# Fitting an antibody Fv to the phosphocarrier protein NPr

A binding site that mixes nonpolar and charged groups poses a chemical problem: a partner must cover the greasy side chains without stranding the polar ones away from water. The phosphocarrier protein NPr from Pseudomonadota presents such a site, with helical methionines and an isoleucine lying close to a serine and an aspartate in a loop. Here we compare variants of an antibody Fv directed at this surface. The structures are predicted, and every verdict on binding is computed from them rather than measured.

Target sequence: MTPTKQKLKIVNIKGLHARASAKLVEVVESFDAEATVSHDGQSANADSIMGLLMLAASNGSIIEVETRGPDADALGHAIAALVADKFGEGD

Starting design: VH: QVQLQESGPGLVKPSETLSLTCTVSGFSVTVNLWHWVRQAPGKGLEWLGVIITGEEAIYNTPFTSRLTISVDTSKNQFSLKLSSVTAADTAVYYCARDDDGAFDHWGQGTLVTVSS VL: EIVLTQSPDFQSVTPKEKVTITCRASQSMSNRLHWYQQKPDQSPKLLIKHATTLESGIPSRFSGSGSGTDFTLTINSLEAEDAATYYCQQGTQLPLTFGQGTKLEIK

A model of the two together, with the target as the first chain:
Amino acid sequence: MTPTKQKLKIVNIKGLHARASAKLVEVVESFDAEATVSHDGQSANADSIMGLLMLAASNGSIIEVETRGPDADALGHAIAALVADKFGEGD
Amino acid sequence: QVQLQESGPGLVKPSETLSLTCTVSGFSVTVNLWHWVRQAPGKGLEWLGVIITGEEAIYNTPFTSRLTISVDTSKNQFSLKLSSVTAADTAVYYCARDDDGAFDHWGQGTLVTVSS
Amino acid sequence: EIVLTQSPDFQSVTPKEKVTITCRASQSMSNRLHWYQQKPDQSPKLLIKHATTLESGIPSRFSGSGSGTDFTLTINSLEAEDAATYYCQQGTQLPLTFGQGTKLEIK
């Protein structure tokens, strides 16, 4: 139940667009934990598809991800893996 | 202060394209996400899609082949085109402003009837 | 897709009574559950967002509660002006979806 906080670089070409944001929400909702994503001084709860879209995090952006709750560590690792996998996009 | 207003033809023939425009006042169309929602007479609300300026629109699954949402920043407007309409597309069409997945401002709605 | 089922579909109510409307989600979801009021020939009006947060200008007799799959809208002391159709809506995942609506009438 240790909170995590990490900085992740967006490496998929389209960035945190609709499809990528939808996958992030799915990952977050599969854990008993919460996440906050921040970019350029703006933050959104990662269970909010519209909030994530509004962050407008593009390729090369640095996002900060904080996870909290019973599964915080597992969720933090899952989010980092998702970002590193380019949100499953073959670009 | 923020106001949304739908405009467009109220009658469309089957197989033609339904085209509507939402004019945004008191707020920049470039700053937020914008939705289209419709309501068939006597029925419930149905979400059609959403757009943010400069990005591709996201559509509800049944409409992905027929629906186009676009933004005109010079007029502070966003628009809907629905092709190949049938009587099932008869509805009141609303534009709405996003507030974290809720709709905090709605247009007054415009009835579009699909009829021969 | 998250399906929202409201209960009841219709209710005839007496002023001053407490009214409860439920919204059940087909799967567990975040607190992005919102409530709207729609009067005849009018646009929907946002009452409550995030399950419990009352929108500015909405009377305090309206409240929301619930989490997970079960959400509730409560009108503590019904006014005649509250006769309307009420919708829940989820903003958790795409596509965004609405409940089928609950129509309240005054006896």

Binder residues carry the label VH or VL, and unlabelled residues belong to NPr. Numbering is sequential along each chain and follows no antibody convention. Each candidate is made from, and compared with, the best design so far.

## The CDR-H3 loop

The first candidate, VH Gly101Val, comes out behind in the prediction. The glycine only grazes Met50 of the target, and with valine in its place the complex cannot be modelled with confidence. A branched side chain may crowd the site or restrict the loop's backbone, although neither explanation is established. The glycine stays.

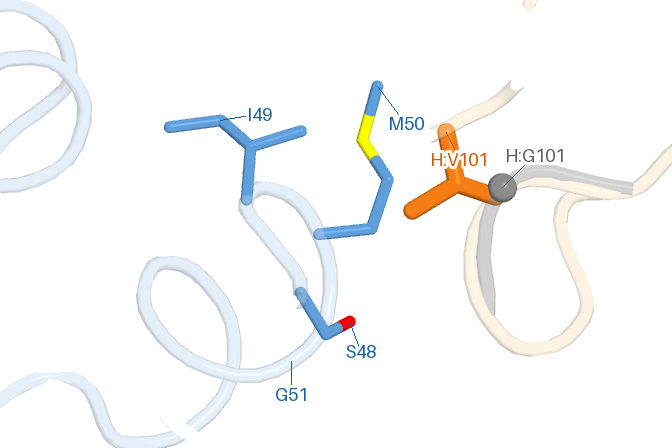
VH Gly101Val is laid onto the earlier design's pose near target Ser48, Ile49, Met50 and Gly51, with the old residue in gray, the new one in orange and the target's residues in blue. The close-ups each come from a single predicted structure, whose polar contacts are dashed; the text counts only contacts that most of the models share.

At the neighboring position, VH Asp100Ser is predicted to weaken binding. The aspartate forms a hydrogen bond to Ser48, whereas the serine variant has no reliable placement on NPr. Serine can also form hydrogen bonds, but it is shorter and uncharged, so it is probably a poor substitute for the carboxylate.

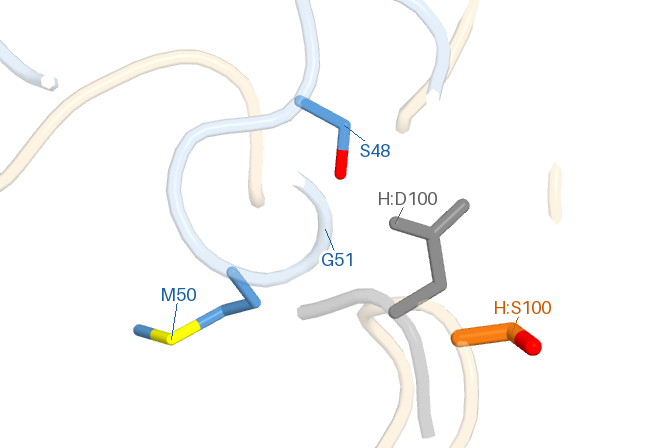
VH Asp100Ser is overlaid on the earlier pose beside target Ser48, Met50 and Gly51.

The predicted effect of VH Asp100Lys is also negative. The acceptor that meets Ser48 gives way to a long side chain whose charged tip only donates hydrogen bonds, and the binding geometry again becomes uncertain. Polarity alone does not seem sufficient here, and the aspartate is retained.

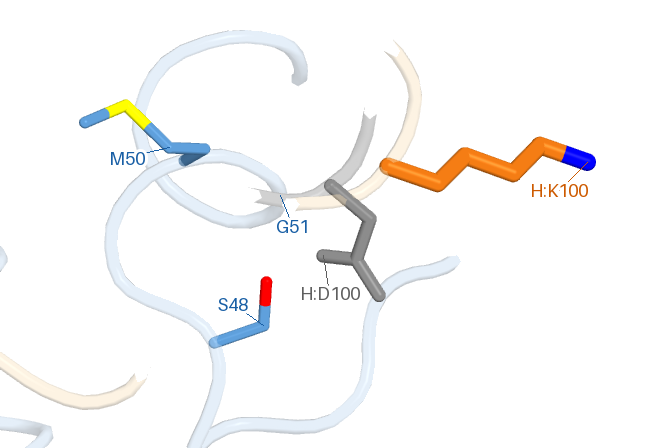
VH Asp100Lys is superimposed on the earlier pose with target Ser48, Met50 and Gly51.

## CDR-L3 and its heavy-chain counterpart

VL Leu94Tyr is computed to be unfavorable. The leucine rests against Ile49, a natural pairing of aliphatic side chains, while the tyrosine variant yields no trustworthy arrangement of the complex. A larger, rigid ring with a polar tip may fit this spot less well. The starting design remains the best so far.

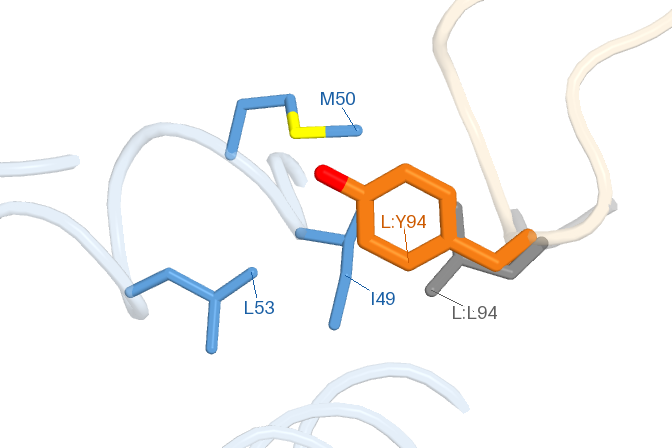
VL Leu94Tyr is placed on the earlier pose near target Ile49, Met50 and Leu53.

With VL Thr92Lys, the modelled interface improves. Threonine merely brushes Val25, Glu29, Asp47 and Ile49, but lysine forms a salt bridge with Glu29. Nearby, VL Leu94 gains contact with Met50. The likely advantage is that a long, positive side chain can engage an acidic patch that the short, neutral one scarcely reaches. This edit is carried forward.

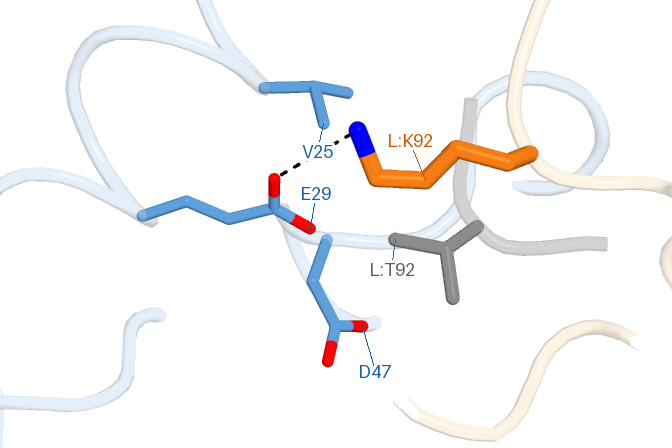
VL Thr92Lys is shown with target Val25, Glu29 and Asp47.

On this new background, VH Asp100Thr in CDR-H3 comes out far behind in the prediction. It removes the carboxylate that bonds to Ser48 and leaves the Fv without a dependable position on the target. Serine, lysine and threonine differ in shape and charge, yet all fall short, which suggests that the acidic group itself matters.

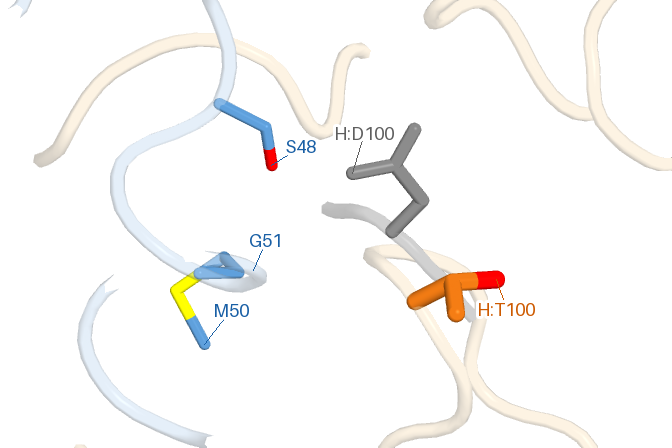
VH Asp100Thr appears beside target Ser48, Met50 and Gly51.

## The heavy chain around Met50 and Met54

VH Thr53Lys, in CDR-H2, is predicted to strengthen binding greatly. The threonine has no persistent contact with NPr. Lysine forms hydrogen bonds to Gln42 and to the backbone of Met54, and it also lies against that methionine. Its construction appears well suited to this mixed surface, since the methylene chain can cover nonpolar atoms while the amino group reaches polar acceptors.

The surrounding contacts shift too. VH Ile52 moves from Met54 to Leu53, VL Lys92 adds a hydrogen bond to the backbone of Asp47, and VH His35 and VL Leu94 lose their contact with Met50. Some of the benefit may therefore come from a resettling of the interface. The candidate, bearing both new lysines, becomes the best design so far.

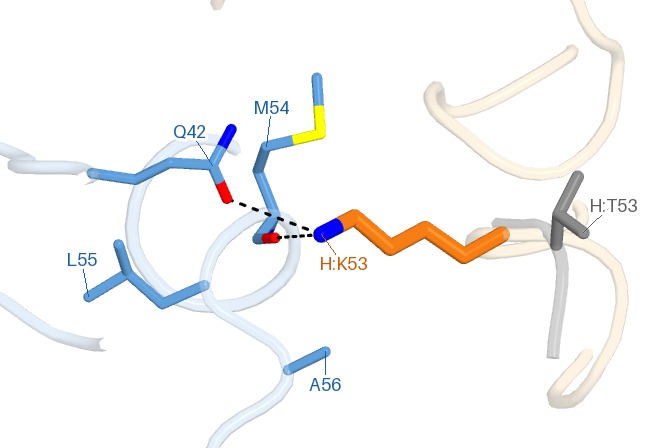
VH Thr53Lys is drawn with target Gln42, Met54, Leu55 and Ala56.

The modelled interface deteriorates sharply with VH Asp98Phe. In the best design so far, this CDR-H3 aspartate makes only glancing contact with Met50, and the phenylalanine variant cannot be positioned with any certainty. Aromatic rings often pair well with methionine, so that contact does not explain the loss. The ring may be too bulky, or the aspartate may help to shape the loop. The edit is dropped.

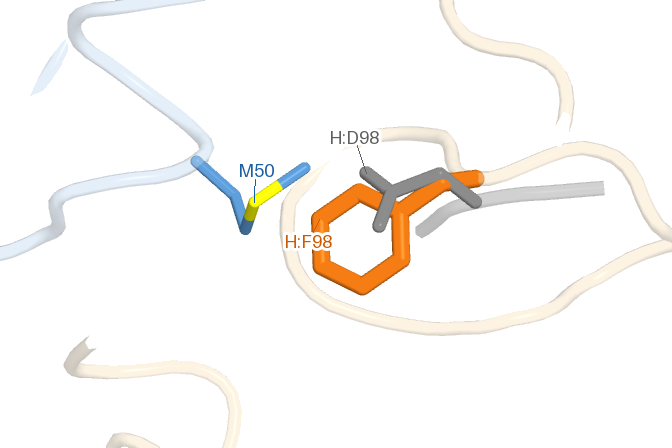
VH Asp98Phe is shown next to target Met50.

## The CDR-L1 and CDR-H2 loops

In CDR-L1, VL Arg32Ser has a negative predicted effect. Arginine forms a salt bridge with Asp47 and leans against Ser48, whereas serine, presumably too short, keeps no regular contact with the target. A new contact between VH Glu56 and His17 does not make up the difference.

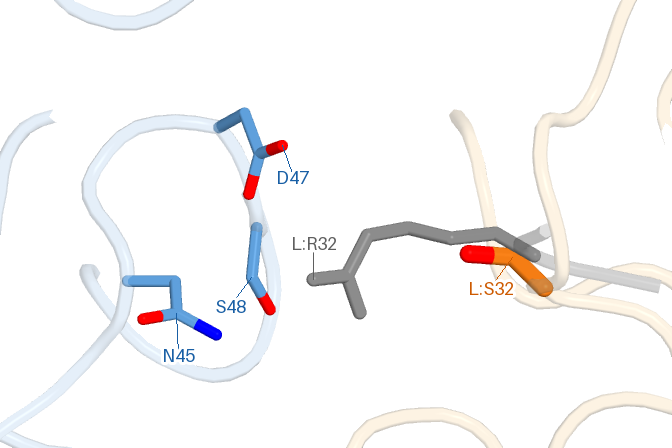
VL Arg32Ser appears with target Asn45, Asp47 and Ser48.

VL Arg32Asn is computed to be strongly unfavorable. Asparagine just skims Asp47, preserving neither the salt bridge nor the packing against Ser48, although VL Leu96 picks up a contact with Met50. Insufficient reach is again a plausible cause, but the contacts do not explain why asparagine fares worse than serine. Neither edit is kept.

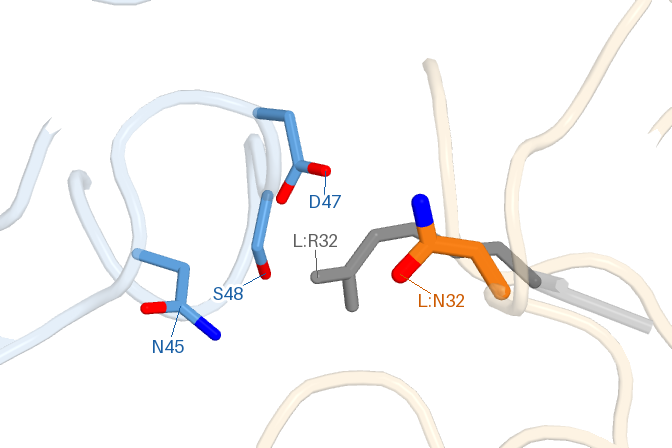
VL Arg32Asn is drawn near target Asn45, Asp47 and Ser48.

In CDR-H2, VH Glu56Asn leaves the prediction essentially unchanged. Glutamate is only marginally in touch with His17 and Ala18, and asparagine has no consistent partner. The hydrogen bond from VL Lys92 to the Asp47 backbone also disappears, at no evident cost. With nothing gained, the glutamate stays.

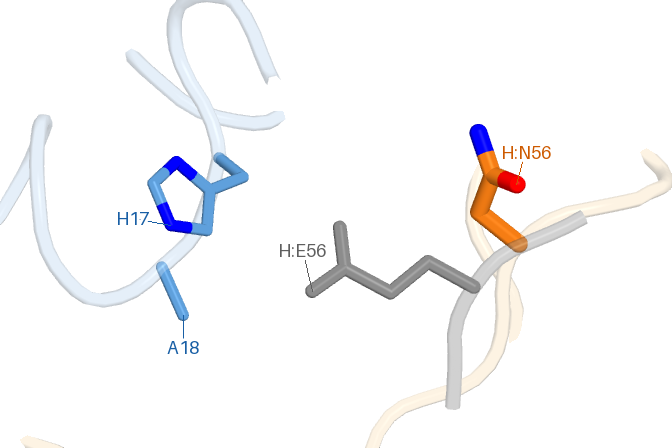
VH Glu56Asn is shown beside target His17 and Ala18.

The candidate VH Lys53Ala comes out behind in the prediction. Trimming the side chain to a methyl group removes the hydrogen bonds to Gln42 and the Met54 backbone, along with the packing against Met54. The earlier rearrangement also reverses: VH Ile52 returns from Leu53 to Met54, VH His35 and VL Leu94 regain Met50, and VL Lys92 releases the Asp47 backbone. In addition, VH Asn32 loses contact with Met54. Alanine thus resembles the original threonine, supporting the inference that this position needs length and a hydrogen-bond donor at the tip. The lysine is retained.

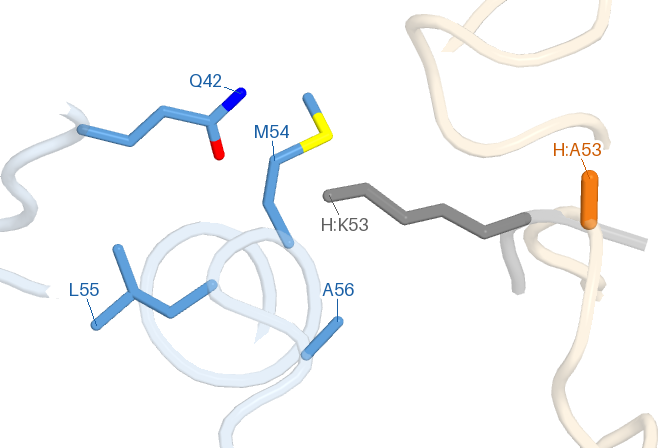
VH Lys53Ala appears with target Gln42, Met54, Leu55 and Ala56.

Back in CDR-L1, VL Arg32Tyr is computed to be favorable. Tyrosine replaces the salt bridge with a hydrogen bond to Asp47 and sits against both Asp47 and Ser48. Across the interface, VH Glu56 now contacts His17 and forms a hydrogen bond to the backbone of Ala18. A positive charge is evidently not required at VL position 32. What arginine and tyrosine share, and serine and asparagine lack, is probably the size to cover this target loop while offering Asp47 a polar partner. The tyrosine is carried forward.

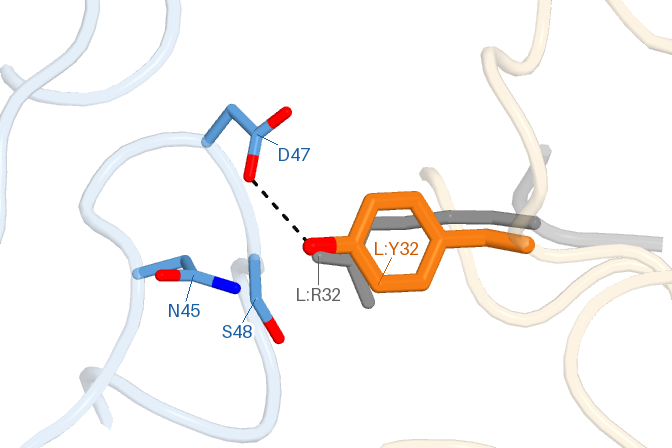
VL Arg32Tyr is shown with target Asn45, Asp47 and Ser48.

## CDR-H1 and CDR-H2

VH Val31Trp makes no appreciable difference to predicted binding. Valine in this CDR-H1 position has only a faint contact with Met54, and the much larger tryptophan does no more. The extra nonpolar surface apparently finds little to cover, and the edit is not adopted.

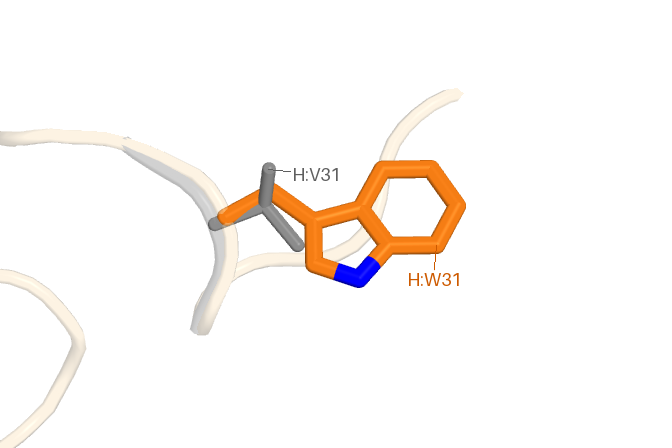
VH Val31Trp is shown with no target residue close enough to be drawn.

The predicted effect of VH Glu56Asp is likewise neutral. Aspartate keeps the charge but is shorter by a methylene group, and it loses both the contact with His17 and the hydrogen bond to the Ala18 backbone. Together with the asparagine result, this suggests that the position contributes little. A hydrogen bond seen in a model need not bring a net gain, because its partners give up bonds to water in forming it. The glutamate remains.

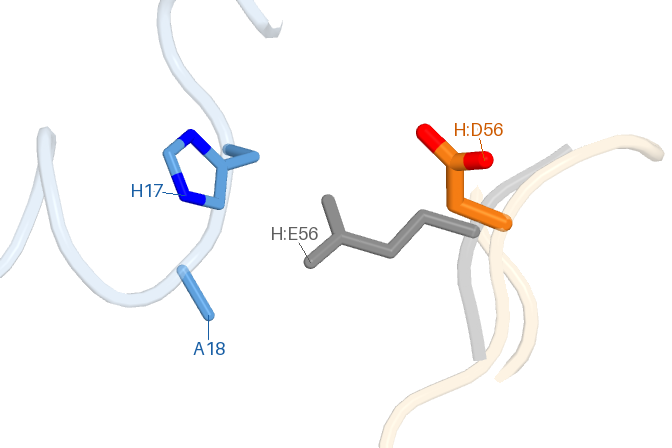
VH Glu56Asp is drawn beside target His17 and Ala18.

## The interface as a whole

The best design overall combines VH Thr53Lys with VL Arg32Tyr/Thr92Lys. It comes out far ahead of the starting design in the prediction, and its interface is modelled with confidence.

Final design: VH: QVQLQESGPGLVKPSETLSLTCTVSGFSVTVNLWHWVRQAPGKGLEWLGVIIKGEEAIYNTPFTSRLTISVDTSKNQFSLKLSSVTAADTAVYYCARDDDGAFDHWGQGTLVTVSS VL: EIVLTQSPDFQSVTPKEKVTITCRASQSMSNYLHWYQQKPDQSPKLLIKHATTLESGIPSRFSGSGSGTDFTLTINSLEAEDAATYYCQQGKQLPLTFGQGTKLEIK

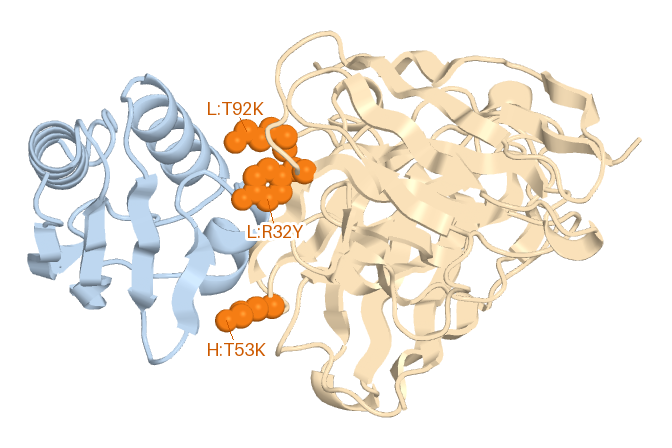
The whole final complex is shown with the target in pale blue, the binder in pale orange and the side chains that differ from the start as orange spheres.

The predictions favor side chains long enough to reach the polar groups around NPr's nonpolar patch. These are a lysine at VH 53 for Gln42 and Met54, a lysine at VL 92 for salt bridges with Glu29 and Asp47, and a tyrosine at VL 32 to bond with Asp47 and cover Ser48. They also favor keeping VH Asp100 as the acceptor for Ser48 and the aliphatic VL Leu94 against Ile49. VH Leu33, VH Ile52 and VH Ile58 supply further nonpolar contact with Met54, Leu53 and Ala18, respectively, although no candidate tests them.

The same predictions argue against short side chains at VH 53 and VL 32, against removing the carboxylate at VH 100, and against added bulk in the form of phenylalanine at VH 98, valine at VH 101 or tyrosine at VL 94. VH 31 and VH 56 appear indifferent to the edits tried. In these models, NPr is best served by a binder that leaves CDR-H3 intact and uses the surrounding loops to pair long polar side chains with close packing.